A nanobody designed against a betaproteobacterial plasmid stabilization protein

The starting design was a 122-residue nanobody (VHH), modelled against a mostly helical site on a plasmid stabilization protein from unclassified Betaproteobacteria. Every structure and outcome described here came from computational prediction, and none was measured.

Target sequence: MQIVYRRAAEGEFYEAAVRYEDRSLGLGRRFIAEVDASLQRALEHPAIYAELYRGIRGVSVRGFPYTVYFRAERDRLVVMAVFHDKRDPKVWQGRA

Starting nanobody sequence: QVQLQESGGGLVQAGGSLRLSCAKSGRTFIIVIMGWFRQAPGKEREFVAAINWYKGGTNYADSVKGRFTILRDKGMNTAYLQMNSLEPEDTAVYYCAATTNFALSPGDYDFWGQGTQVTVSS

The predicted pose of the binder on its target:
């Protein structure tokens, strides 16, 4: 099973990583690593993550106030959004 | 894992040009920097060029400035090295590399291709 990013999700993920790196050297790289680790856990057992909206599930990013929203498809895990926990959920729901 | 595949190497006469490609495939992590390195026989691997995948900022080794250009096409998931005014000293195996590090410096790349041979004859 592969991980695939929607363009909007990839863009906001990179932008968040840049902001963390600007705050502290190496923090953006750590954020990237933690998002990847969260997705690897979801890839192994996607169904254990609760369905939140129209097939979209969420996994929290350890150590960061972010959630990765994904849809499990037959042969891939599609990343729909990489959102700060305080952000309006209607925005990623509109990507369903 | 991220996989990198170089292509476009070959034999060219001095003063000629080549364009190398590096296709990025497989499970997609966010890659921040793409780079090119080269290694001539009996020598250490050396930095050639790097580009920030998203912002497009670049860095070049002094030995190639003005002659080589690194480019990327995000839609094609491909980085390029345009090599002009080639000299015999440019003969080497050229490697594509990628990293999640944010620095355009020549250190610490996480992923490497298998390399493509460039031979510049007199």
């Amino acid at each position: 099973m592969q991980i695939v990013y929607r363009r909007a999700a990839e863009g906001e993920f990179y932008e968040a990583a840049v902001r963390y790196e600007d705050r502290s050297l190496g923090l953006g790289r750590r954020f990237i690593a933690e998002v990847d680790a969260s997705l690897q856990r979801a890839l192994e057992h996607p169904a254990i993550y609760a369905e939140l909206y129209r097939g979209i599930r969420g996994v929290s990013v350890r150590g960061f106030p972010y959630t990765v929203y994904f849809r499990a498809e037959r042969d891939r895990l599609v990343v729909m959004a990489v959102f700060h926990d305080k952000r309006d959920p209607k925005v990623w729901q509109g990507r369903a | 894992q991220v996989q990198l595949q170089e292509s476009g190497g070959g034999l060219v006469q001095a003063g000629g040009s080549l364009r190398l490609s590096c296709a990025k495939s497989g499970r997609t992590f966010i890659i921040v920097i793409m780079g090119w390195f080269r290694q001539a026989p009996g020598k250490e691997r050396e930095f050639v060029a790097a580009i920030n995948w998203y912002k497009g900022g670049t860095n070049y080794a002094d030995s190639v400035k003005g002659r080589f250009t690194i480019l990327r096409d995000k839609g094609m998931n491909t980085a390029y090295l345009q090599m002009n005014s080639l000299e015999p000293e440019d003969t080497a195996v050229y490697y594509c590399a990628a990293t999640t590090n944010f620095a355009l410096s020549p250190g610490d790349y996480d992923f490497w291709g298998q390399g493509t041979q460039v031979t510049v004859s007199s």

Residues are numbered sequentially along each chain, without an antibody numbering scheme. In CDR1, binder R27 lay against target I3 in a strand, F29 against target D36, and I30 against target E10 and F13. In CDR2, binder N52, Y54 and K55 gathered around target Y14, with hydrogen bonds from N52 to that tyrosine and from Y54 to target E10. In CDR3, binder T100 touched target I32, F102 covered target A17, V18, E21, G28 and I32, and D110 formed a salt bridge with target R29. All edits were made in the binder, and each variant was built from and compared with the incumbent, the best design up to that point.

Variant 1. T100I, in CDR3, ranked higher than the starting design and became the incumbent. The threonine had touched target I32, whereas the isoleucine reached both I32 and R29, and neighbouring binder N101 gained packing and a hydrogen bond with target R29. Isoleucine keeps threonine's branched shape but is larger and nonpolar, which probably suited the hydrocarbon surface of these target side chains.

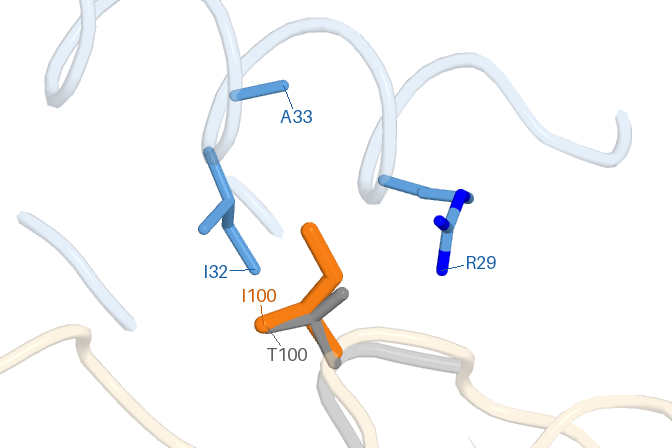
T100I beside target R29, I32 and A33, with the old side chain in gray, the new one in orange and target residues in blue. In every panel, a dashed line is a polar contact in that particular model; a bond that most other predictions lack is treated as absent in the text.

Variant 2. I100N, in CDR3, ranked far lower. The isoleucine had rested against target R29 and I32, but with asparagine the complex could not be modelled with confidence. A polar amide is plausibly a poor partner for that nonpolar surface, where it would shed water for little return.

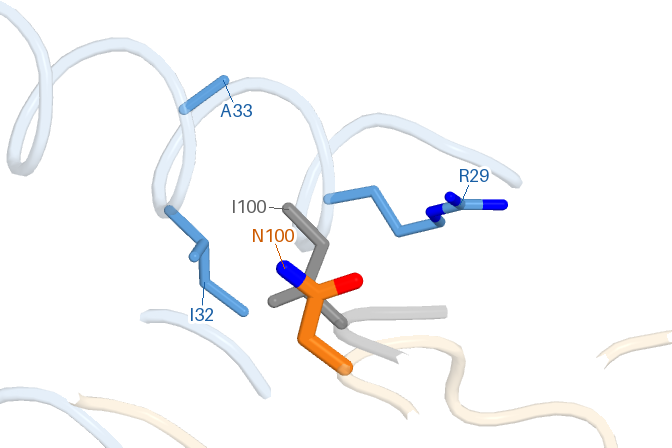
I100N with target R29, I32 and A33.

Variant 3. Y54W in CDR2, together with D110Y in CDR3, gave a much poorer predicted binder. No reliable binding arrangement emerged. The edits removed the hydroxyl that had bonded to target E10 and the negative charge that had paired with target R29, and either loss, or the added bulk, could have been responsible.

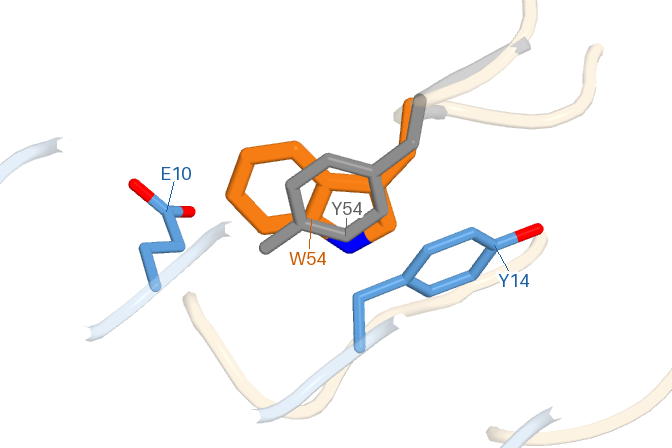
Y54W near target E10 and Y14, with the variant laid onto the earlier design's pose.

Variant 4. D110Q, in CDR3, underperformed badly in silico. The aspartate's salt bridge to target R29 gave way to a grazing contact, and binder R27 lost its packing against target Q40. Glutamine can form hydrogen bonds but is neutral, so the result suggested that the negative charge itself mattered here.

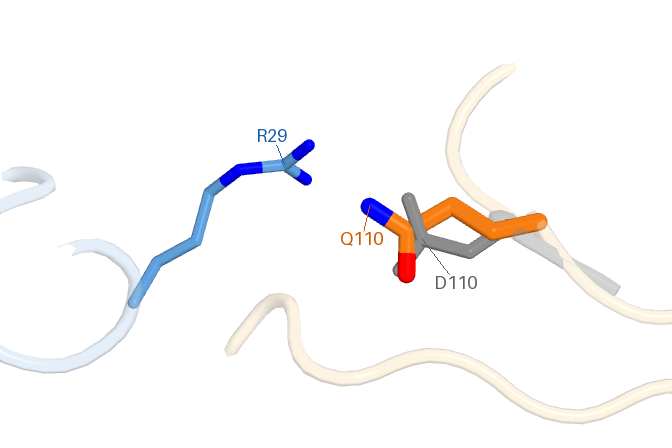
D110Q beside target R29.

Variant 5. With Y54N in CDR2, the design ranked worse. The tyrosine had lain against target E10 and Y14 and donated a hydrogen bond to E10, while the asparagine kept only the Y14 contact. It was probably too short to reach the glutamate, and a new contact between binder R27 and target L43 did not make up the difference.

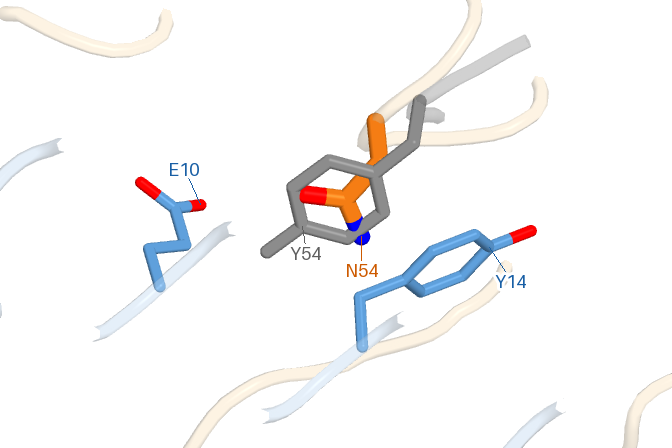
Y54N with target E10 and Y14.

Variant 6. R27K in CDR1 and F102G in CDR3 together ranked far lower. The variant could not be placed reliably on the target. In the incumbent, binder R27 had touched target I3, hydrogen-bonded to Q40 and formed a salt bridge with D36, while binder F102 had covered the patch from target A17 to I32. Lysine preserves the charge, whereas glycine removes the whole ring, making F102G the likelier cause, although the edits were not separated.

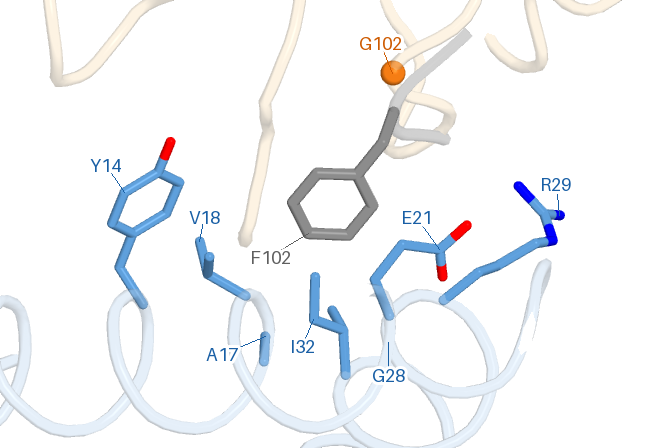
F102G near target A17, V18, E21, G28 and I32, with the variant laid onto the earlier design's pose.

Variant 7. Combining F29Y in CDR1 with Y54T in CDR2 produced a much poorer predicted binder. The new tyrosine lay against target D36 just as the phenylalanine had. The threonine kept target Y14 but lost E10, although binder N52 regained a hydrogen bond to Y14. The loss of E10 echoed Y54N, but a cost from the added hydroxyl at binder position 29 could not be excluded.

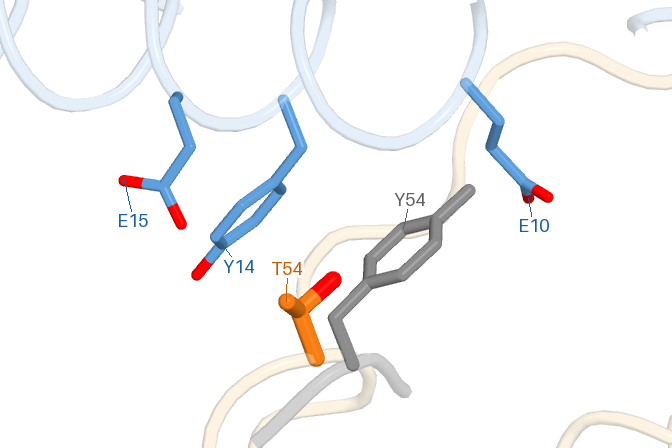
Y54T with target E10, Y14 and E15.

Variant 8. T99L, in CDR3, ranked far worse. The threonine had only brushed target R29, yet the leucine variant had no dependable predicted pose. The contacts did not explain this; the larger side chain may have disturbed the shape of the loop.

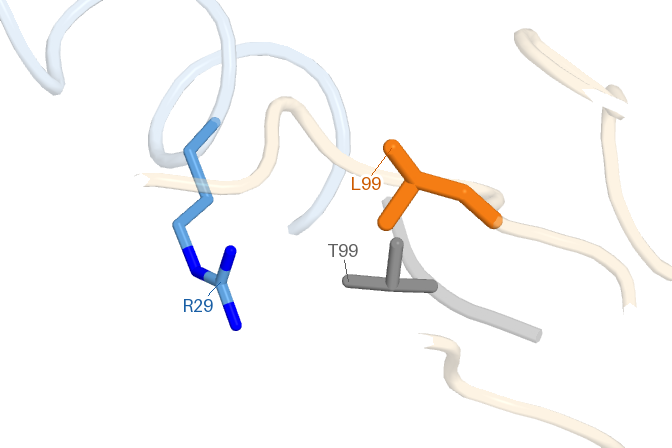
T99L near target R29.

Variant 9. F29I, in CDR1, outperformed the incumbent in silico and replaced it, with I100 retained. The phenylalanine had contacted target D36, and the isoleucine added target I32. Nearby, binder T28 gained packing against target I3, and binder I30 against target I32. A more compact nonpolar side chain may have let the whole loop settle closer to the target.

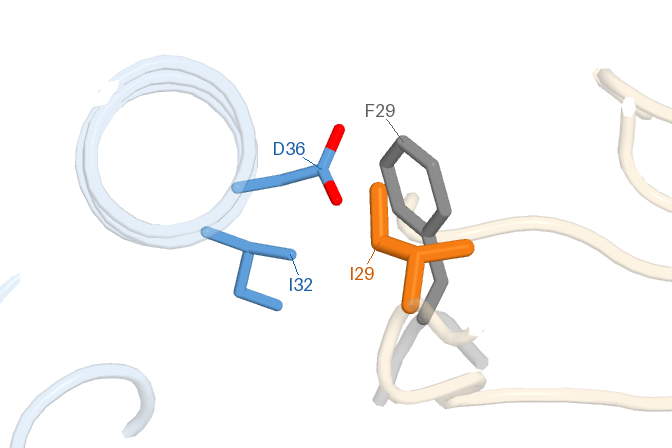
F29I with target I32 and D36.

Variant 10. I30E, in CDR1, ranked far lower. The isoleucine had sat among target Y5, F13, Y14 and I32, and the glutamate left the binding mode uncertain. Placing a negative charge among these aromatic and aliphatic residues, close to acidic target E10 and D36, was probably costly.

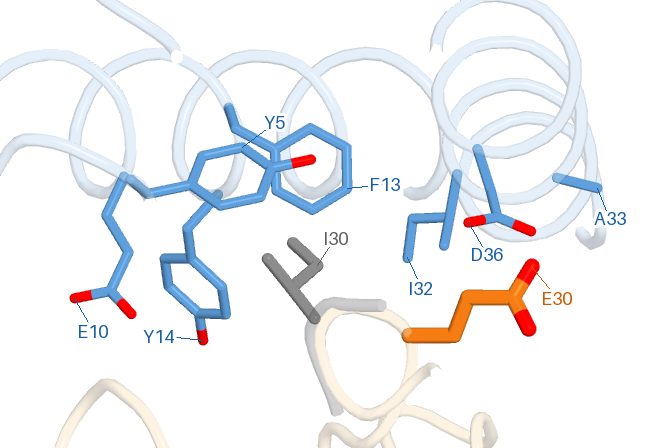
I30E amid target Y5, E10, F13, Y14, I32 and D36.

Variant 11. I29R in CDR1, paired with K55N in CDR2, underperformed by a wide margin in silico. The arginine formed a salt bridge with target D36 and touched I3, but gave up target I32, and the asparagine scarcely reached target Y14, where the lysine had rested. Binder T28 lost its packing and backbone hydrogen bond with target I3, and binder I30 lost target Y5. New contacts, including a salt bridge from binder K74 to target E10, did not compensate. CDR1 appeared to have shifted away from the strand, though neither edit could be blamed alone.

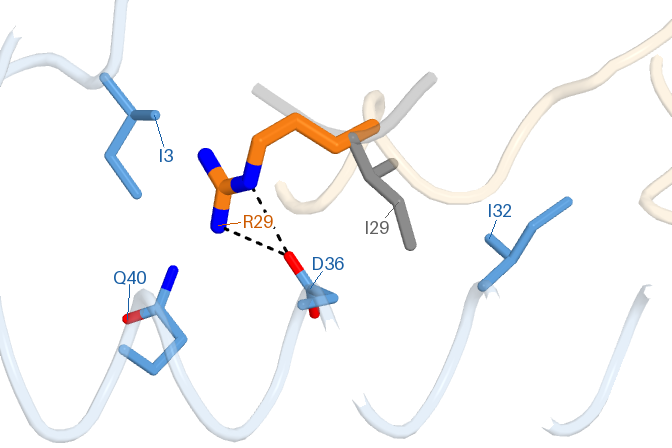
I29R with target I3, I32, D36 and Q40.

Variant 12. The variant carrying Y54R in CDR2 and I100Y in CDR3 ranked far worse. Despite its complementary charge, the arginine did not engage target E10 and kept only Y14. The new tyrosine retained target R29 and I32 and added a hydrogen bond to R29, while binder I30 traded target I32 for E10. Both the broken bond to E10 and the extra bulk in CDR3 could have contributed.

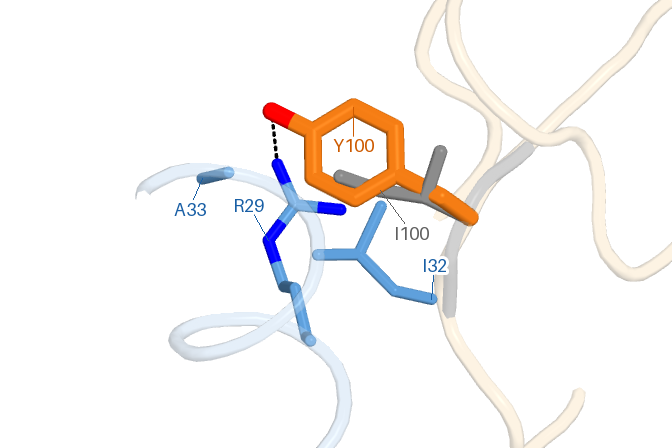
I100Y with target R29, I32 and A33.

Variant 13. I30L and V32I, both in CDR1, gave a better predicted binder, which became the incumbent and also carried I29 and I100. The leucine kept target F13, Y14 and I32 but released Y5. At binder position 32, valine had been only marginally in contact with target I32, whereas the longer isoleucine met both target I32 and Y14. The pair probably filled this nonpolar surface more completely, although their separate contributions were unknown.

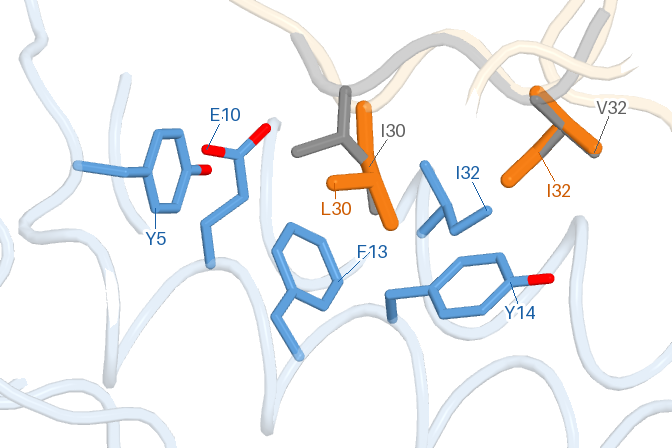
I30L and V32I with target Y5, F13, Y14 and I32.

Variant 14. I100W, in CDR3, ranked far lower. The tryptophan kept the isoleucine's contacts with target R29, I32 and A33 and extended to D36, but binder I29 lost its contact with target I32. The large ring may have crowded CDR1, suggesting that fit mattered more here than nonpolar area alone.

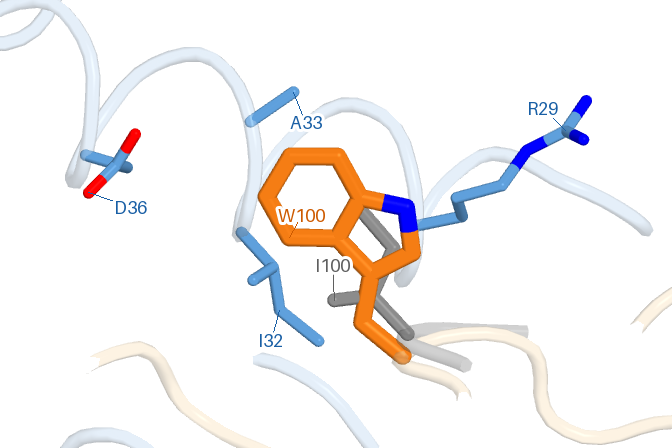
I100W with target R29, I32, A33 and D36.

Variant 15. F102Y, in CDR3, made the design a much poorer predicted binder. The tyrosine retained target V18 and E21 but lost A17, G28 and I32, and a renewed hydrogen bond from binder N52 to target Y14 did not offset this. The small alanine and glycine probably leave a hollow that accepts a phenyl ring but has no place for an added hydroxyl.

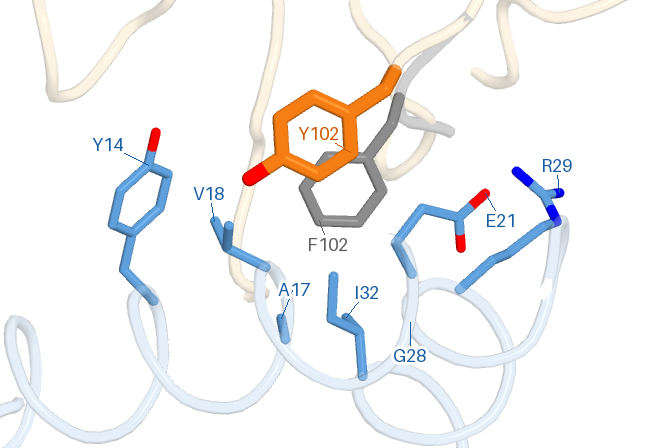
F102Y with target A17, V18, E21, G28 and I32.

Variant 16. L30F in CDR1 and I100N in CDR3 jointly ranked far worse. The phenylalanine added target Y5 and E10 to the leucine's contacts, and binder N52 bonded to target Y14, but binder T28 lost its hold on target I3 and Y5. The asparagine hydrogen-bonded to target R29 and kept I32, while losing the packing against R29 and A33. Since I100N alone had been very costly in variant 2, the effect of L30F remained unclear.

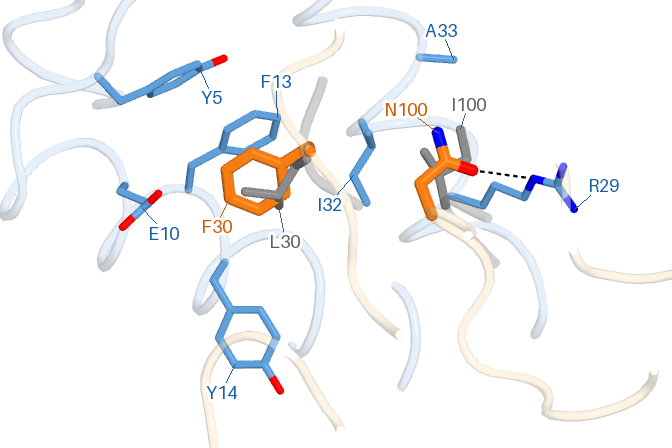
L30F and I100N with target Y5, E10, F13, Y14, R29, I32 and A33.

Variant 17. L30R in CDR1, with Y54D in CDR2, underperformed severely in silico. The prediction did not settle on a trustworthy complex. The arginine put a charge where leucine had met target F13, Y14 and I32, and the aspartate replaced the hydrogen-bond donor to target E10 with a like charge. Either change was a plausible cause.

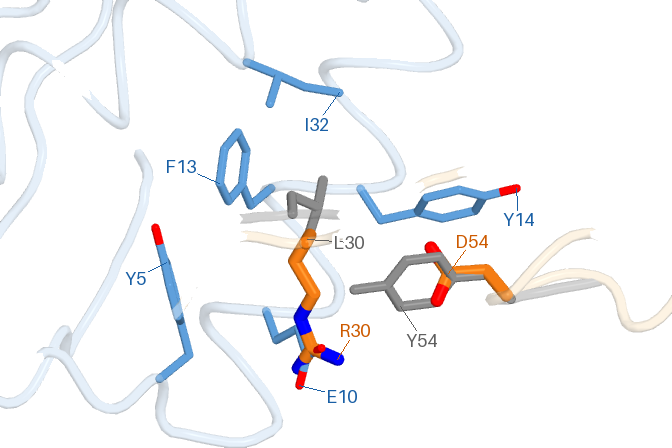
L30R and Y54D near target E10, F13, Y14 and I32, with the variant laid onto the earlier design's pose.

Variant 18. Y54Q in CDR2 plus F102Y in CDR3 ranked far lower. Binder Y54 had held target E10 and Y14, and F102 the hollow at target A17 and G28, but with both replaced the pose was unreliable. F102Y had been damaging by itself, so little could be inferred about the glutamine.

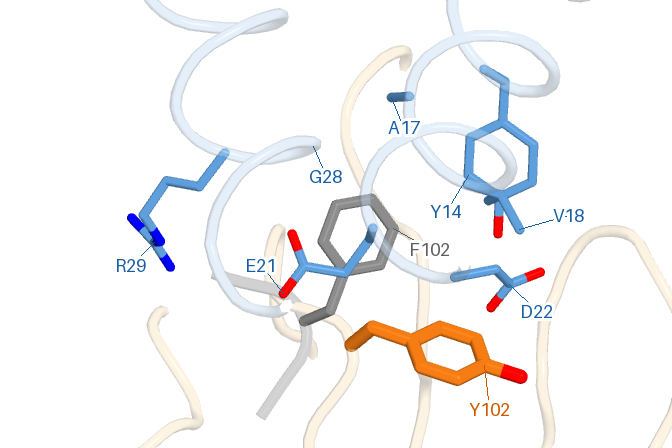
F102Y with target A17, V18, E21 and G28.

Variant 19. I100T and N101S, adjacent in CDR3, gave a poorer predicted binder. The threonine kept target I32 but lost R29 and A33, and the serine still touched target R29 without the asparagine's hydrogen bond. In CDR1, binder R27 lost its salt bridge to target D36, and T28 lost its bond to the target I3 backbone and its contact with Y5. The shorter side chains probably loosened the fit, with the threonine undoing the edit of variant 1.

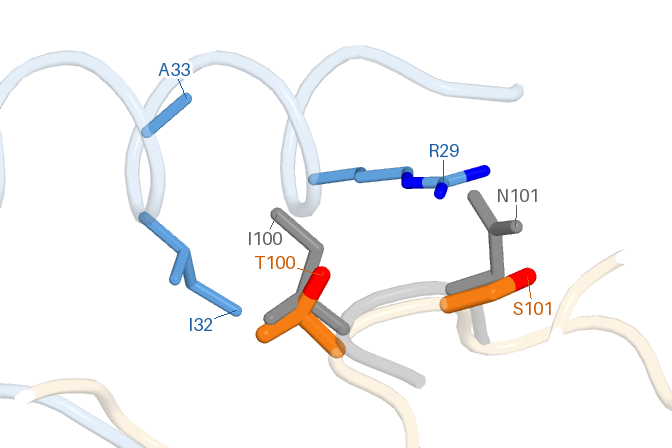
I100T and N101S with target R29, I32 and A33.

The best design overall was variant 13, which carried F29I, I30L, V32I and T100I. It ranked far higher than the starting design, and its interface was predicted with confidence.

Final nanobody sequence: QVQLQESGGGLVQAGGSLRLSCAKSGRTILIIIMGWFRQAPGKEREFVAAINWYKGGTNYADSVKGRFTILRDKGMNTAYLQMNSLEPEDTAVYYCAATINFALSPGDYDFWGQGTQVTVSS

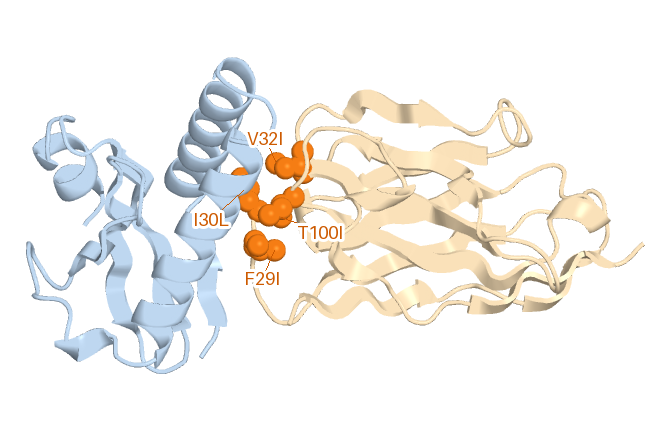
The whole final complex, with the target in pale blue, the binder in pale orange and the side chains that differ from the start as orange spheres.

For this target, the predictions favored a close-fitting nonpolar core around target I32. Binder I29, L30, I32 and I100 supplied it with medium-sized aliphatic side chains that also covered target F13, Y14 and A33. Binder F102 completed the core, with phenylalanine preferred over tyrosine in the hollow at target A17 and G28.

Around that core, the predictions favored specific polar partners. Tyrosine at binder position 54 lay against target Y14 while bonding to E10, and no variant that replaced it ranked as well. Target R29 was met by a negative charge at binder position 110 and a hydrogen bond from binder N101. Binder R27 paired with target D36, and binder T28 bonded to the backbone of target I3, although neither was tested alone.

The changes to avoid, on the computed evidence, were a charge at binder position 30, a polar or very bulky residue at 100, leucine at 99, a hydroxyl on the ring at 102, a short substitute at 54 and loss of the charge at 110. New hydrogen bonds or salt bridges did not rescue variants that gave up core packing or the bond from binder Y54 to target E10.